Designing a minibinder against phosphoglycerate mutase

How does a small protein cover a site that combines a strand's backbone hydrogen-bonding groups, hydrophobic helix faces and scattered arginines and lysine? That is the problem posed by this 2,3-diphosphoglycerate-dependent phosphoglycerate mutase from Methylobacteriaceae.

The target sequence, possibly one domain of the enzyme: MEAETAGRRLAERRWRFSAAFTSTLTRAVVSGRLILDALGQPGLVPQRFAALVERDYGDLSGLDKIAAVARWGAERIETWSRSYAEAPPNGESLRDTVSRIVPCYLRTIQPAVMGGDVLVVAHGKCLRALVMAL

The starting minibinder, of 87 residues: RRTNNGLNISAIPKMAKAKAGGIVLTTGPLKINGRALALVSVSDDEDDEDAEEISELLAEMADEDADEEAFDEFSSIVSSALKSHYQ

Every structure and every shift in binding here comes from computation, not experiment. The binder's fifth strand pairs with the target backbone from V118 to A122, and both binder helices rest on nearby surfaces. Each round makes replacements in the best binder so far, called the reference.

What does F74->Y, in the second helix, do? It underperforms in silico. Either ring lies against target W15 and F17, so the added hydroxyl may be poorly suited to this nonpolar patch. The salt bridge from binder E73 to target R14 also disappears.

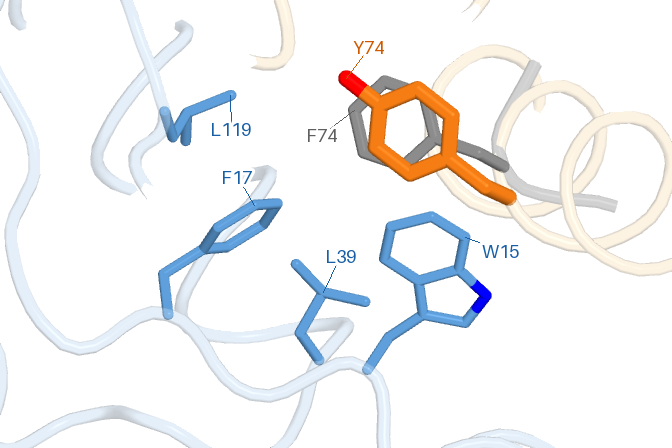
F74->Y beside target W15 and F17, with the old side chain gray, the new one orange and target residues blue. Dashes in these pictures mark polar contacts in a single prediction; the discussion ignores those that don't recur across predictions.

How about D44->Y/E46->P/H85->Y, spanning a loop and the second helix? The modelled interface improves, and this becomes the reference. Binder Y44 packs against target R27 where aspartate formed a salt bridge, Y85 keeps histidine's contacts with target V30 and L34, and position 46 still has no stable partner. No single replacement can be credited.

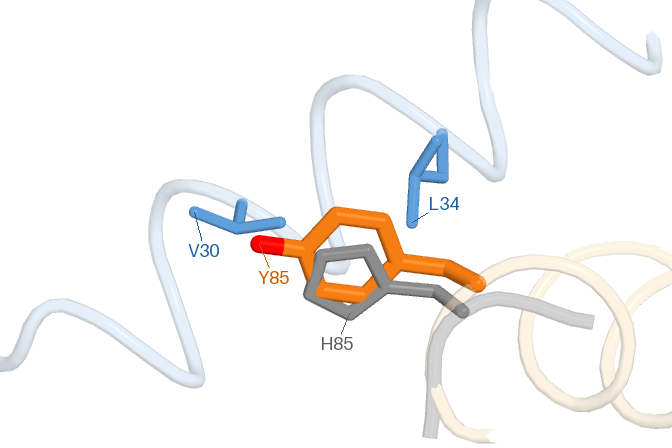
H85->Y beside target V30 and L34.

Does shortening a second-helix acid, E73->D, matter? Performance in silico is about level, so the reference stays. Either carboxylate forms a salt bridge with target R14.

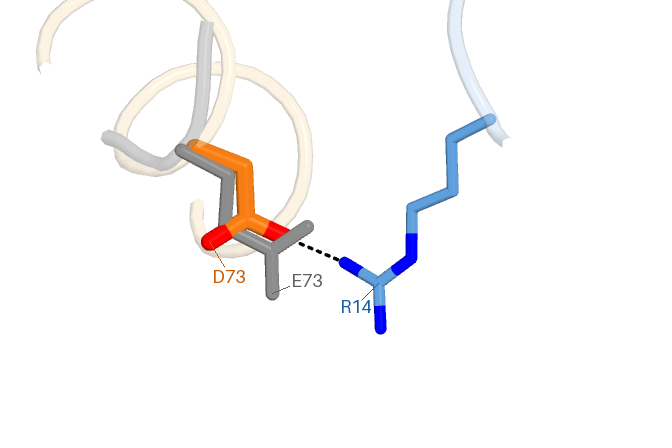
E73->D with target R14.

What follows from V42->L/D47->Y/D50->N, running from the fifth strand into the first helix? The modelled interface deteriorates sharply. Binder L42 touches more of the target, and Y47 newly reaches target Y57, L60 and A68, but N50 loses aspartate's packing and its salt bridge to target K125. Lost charge or crowding might outweigh the added contacts.

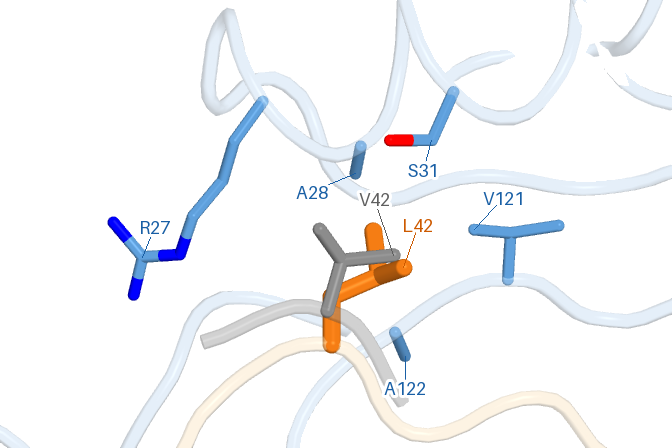
V42->L among target R27, A28, S31 and V121.

And an aromatic ring in the first helix, M61->F? It outperforms the reference in silico and is carried forward. Methionine only grazes target V131, whereas phenylalanine rests on target L134, and binder L58 now meets V131. The ring probably completes a hydrophobic patch.

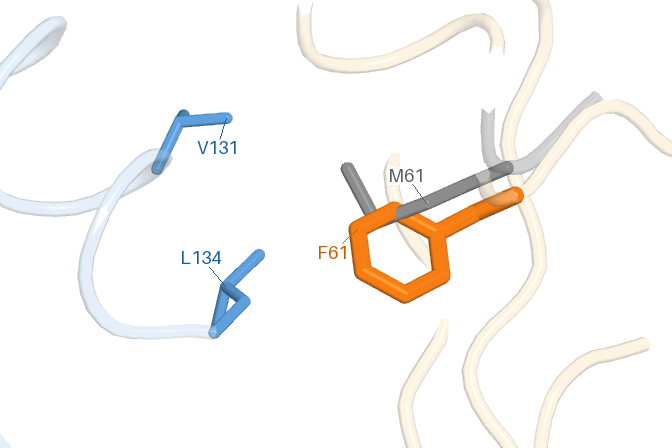
M61->F near target V131 and L134.

What does the same ring do in the fourth strand, as I23->F? The modelled interface holds steady, and the replacement is dropped. Isoleucine scarcely reaches target R27, and phenylalanine finds no lasting contact.

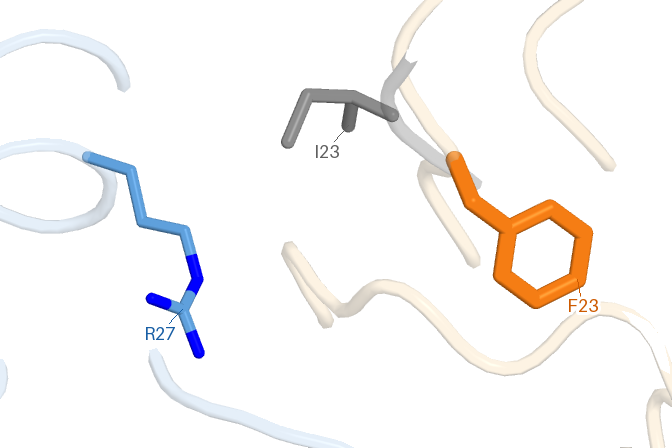
I23->F with target R27.

How does R35->H fare in the fifth strand? It roughly ties in silico and is not kept. Histidine retains contact with target V113 and G116 and adds hydrogen bonds to the backbone of target V113 and M114. Those extra bonds bring no evident benefit.

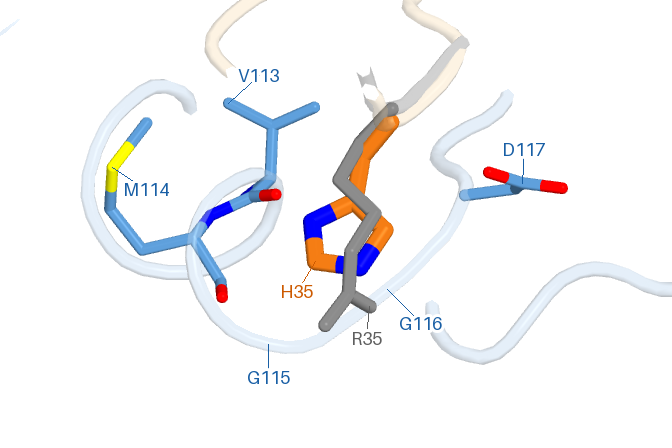
R35->H along target residues V113 to D117.

What happens with L39->W, midway along that strand? The design underperforms badly in silico. Tryptophan keeps leucine's contacts with target V120 and L127 and adds target A122 and C126, but binder L7 and I9 lose their hold on target Q110, M114 and L134. The bulky indole may push the neighbouring sheet out of place.

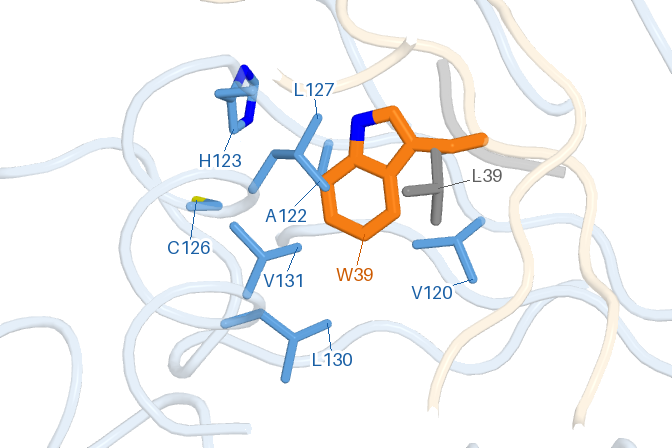
L39->W among target V120, A122, C126 and L127.

What about P29->L in the fourth strand? The modelled interface improves, giving a new reference. Proline has no steady partner, while leucine reaches target W15, plausibly burying more of its ring. The second helix's contacts shift too: binder A70, F74 and A81 gain packing as L82 loses it.

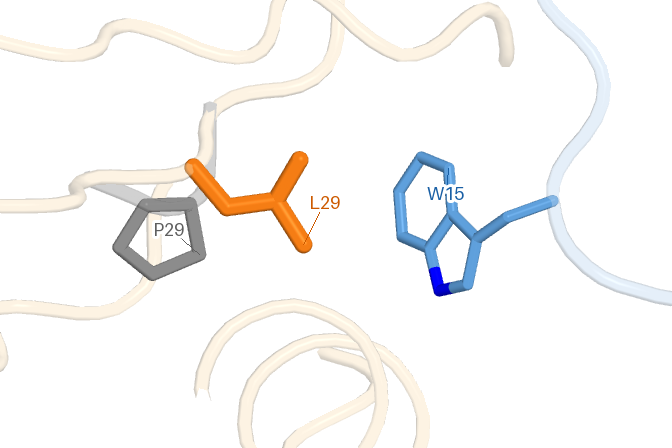
P29->L beside target W15.

Does I32->M, in the same strand, make a difference? Very little in silico, and the reference stands. Both side chains touch target Y105 and V113, and methionine trades target M114 for L134, apparently an even exchange.

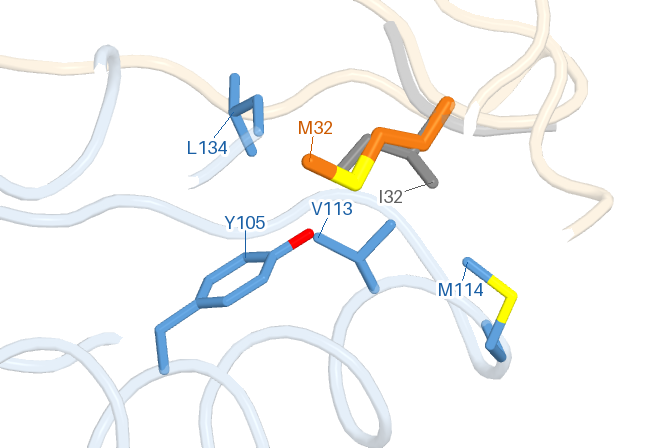
I32->M among target Y105, V113, M114 and L134.

Where does G6->R/S41->A/F61->S lead? The modelled interface deteriorates. Binder loop position 6 has no stable contact either way, A41 loses serine's hydrogen bond to the backbone of target G124, and S61 gives up target L134. Either loss could contribute, though this round cannot separate the replacements.

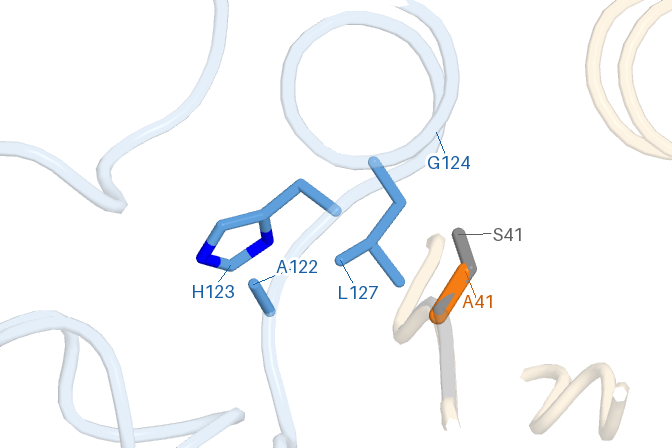
S41->A near target H123 and G124.

What if the second helix takes another acid, A70->E? The result in silico is much the same, so alanine stays. Glutamate still lies against target W15, and losing the backbone hydrogen bond to that residue appears tolerable.

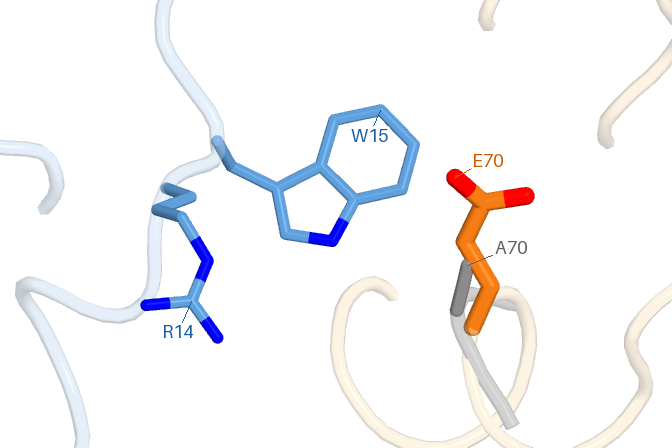
A70->E beside target R14 and W15.

And a longer acid in the first helix, D50->E? The modelled interface is essentially unchanged, as is the reference. Glutamate keeps the salt bridge to target K125, adds one to target R128 and no longer sits close to the like charge of target E54. Charge may matter more here than length.

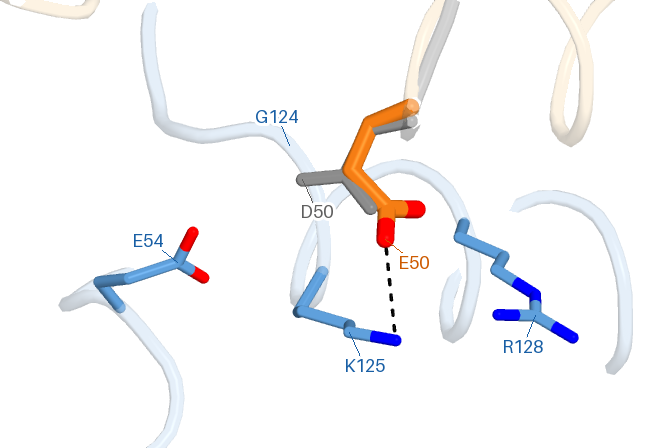
D50->E among target E54, K125 and R128.

What comes of trimming the fifth strand with V42->A? It matches the reference in silico without displacing it. Alanine loses target A28 but keeps target R27 and the backbone pairing with target A122, which suggests that valine's bulk is dispensable.

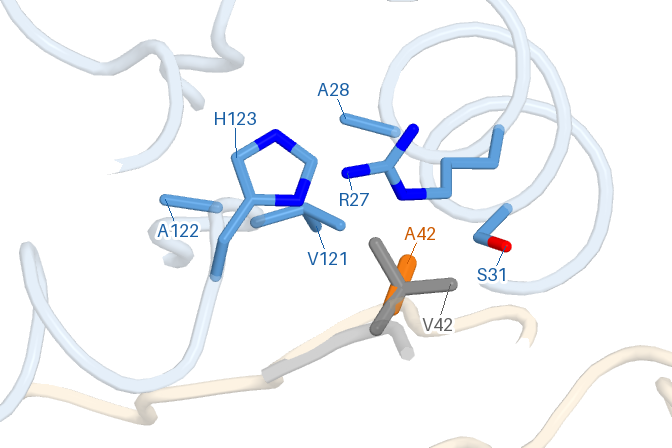
V42->A near target R27, A28 and A122.

How does A36->V/E53->L/L58->I compare? The modelled interface neither improves nor deteriorates, and the set is left behind. Binder V36 preserves the strand's bonds to target D117 and V118, and I58 still meets target V131. Binder L53 cannot form glutamate's salt bridge to target R128, but binder D50 picks one up, perhaps compensating.

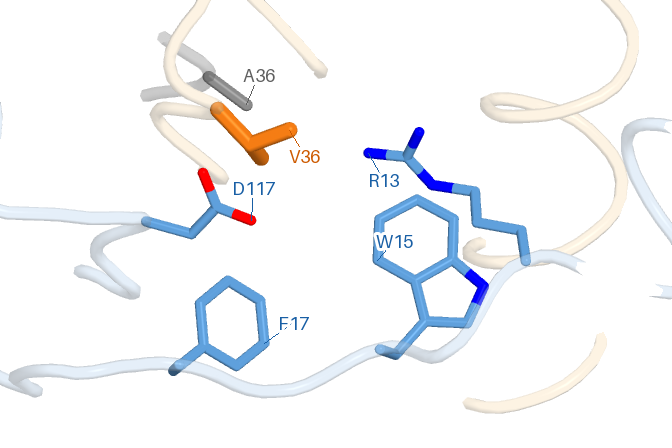
A36->V beside target W15 and D117.

What of L30->A/S41->M/F61->M? It draws level in silico and is not adopted. Binder A30 nearly loses target L134, which M61 contacts as phenylalanine does. Binder M41 exchanges serine's hydrogen bond for packing against target G124 and L127, so gains and losses may cancel.

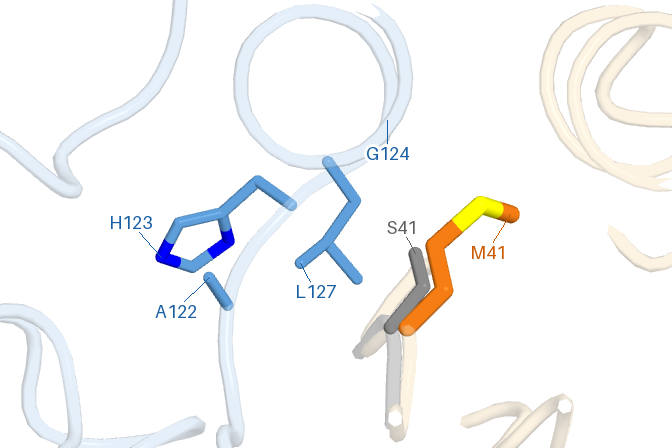
S41->M among target H123, G124 and L127.

Is the second helix sensitive to E69->D? The modelled interface hardly changes, and glutamate stays. The shorter acid loses its salt bridge to target R14, possibly at little cost because binder E73 also pairs with that arginine.

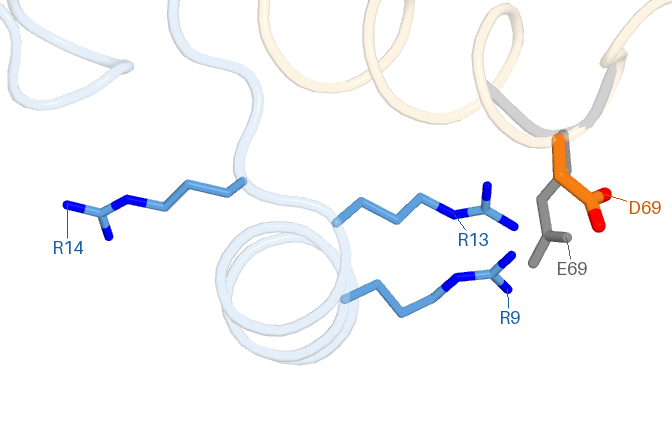
E69->D near target R9, R13 and R14.

What does L58->W/F61->T/A70->V do across the two helices? It underperforms in silico by a wide margin. Binder W58 still touches target V131, T61 loses target L134, and V70 keeps its packing against target W15 but not its backbone hydrogen bond. Since A70->E sheds that bond harmlessly, crowding at 58 or lost packing at 61 seems the likelier cause.

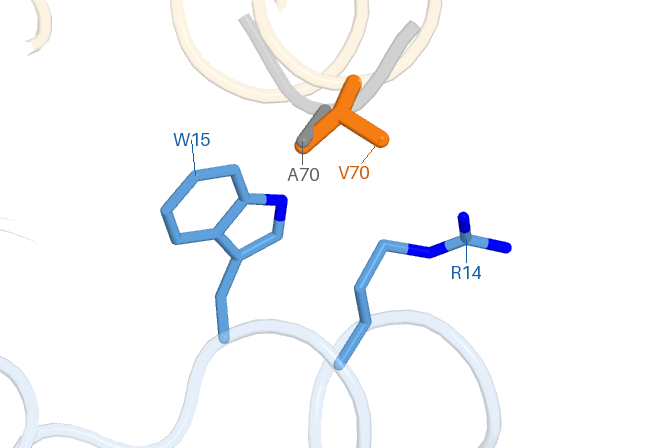
A70->V beside target R14 and W15.

And how does L37->I/L57->V/A70->D turn out? It performs about equally in silico, leaving the reference in place. Binder position 37 shifts from target V118 to V113, V57 retains target V131 and M132 and adds R128, and D70 stays against target W15 without the backbone bond. Hydrophobic coverage seems broadly preserved.

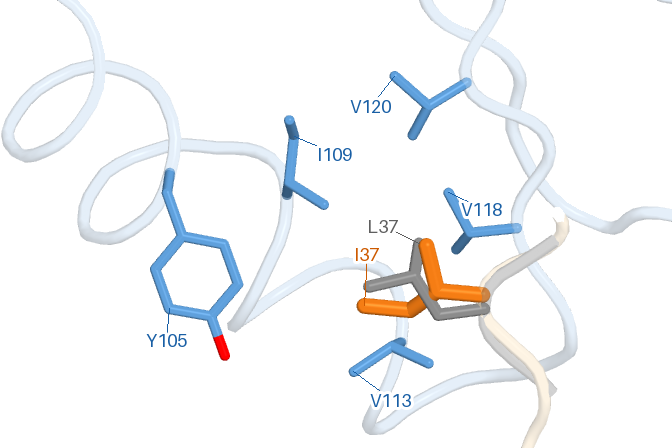
L37->I among target V113, V118 and V120.

The best design overall carries P29->L/D44->Y/E46->P/M61->F/H85->Y. It far outperforms the start in silico, and its interface is predicted with confidence.

Its sequence: RRTNNGLNISAIPKMAKAKAGGIVLTTGLLKINGRALALVSVSYDPDDEDAEEISELLAEFADEDADEEAFDEFSSIVSSALKSYYQ

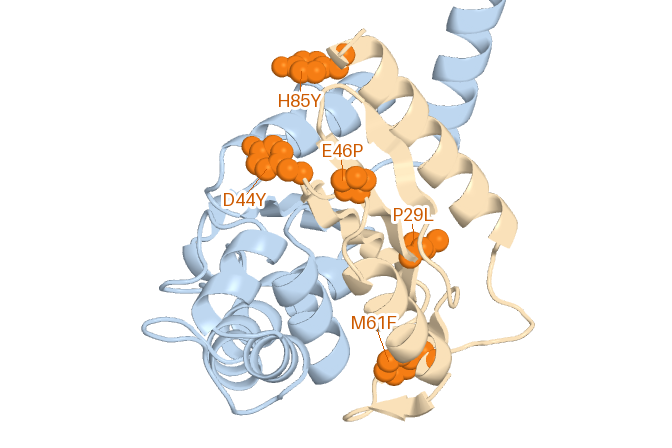
The final complex, with the target pale blue, the binder pale orange and side chains that differ from the start as orange spheres.

So what does this target want? The predictions favor a strand, binder positions 36 to 42, paired with target V118 to A122 and surrounded by well-fitting hydrophobic side chains. These include leucine at binder position 39 against target V120 and L127, leucine at 29 and phenylalanine at 74 against target W15, and a large nonpolar residue at 61 against target L134. Binder tyrosines 44 and 85, facing target R27 and the V30 and L34 patch, are favored as part of a set with proline 46. An acid at binder position 50, near target K125, looks worth keeping, while positions 32, 35, 69, 70 and 73 allow some variation.

The predictions argue against tryptophan at binder position 39 and tyrosine at 74. Less certainly, because they appear only in combinations, they also caution against small polar residues at 61, a neutral residue at 50 and extra bulk at 42, 47 or 58.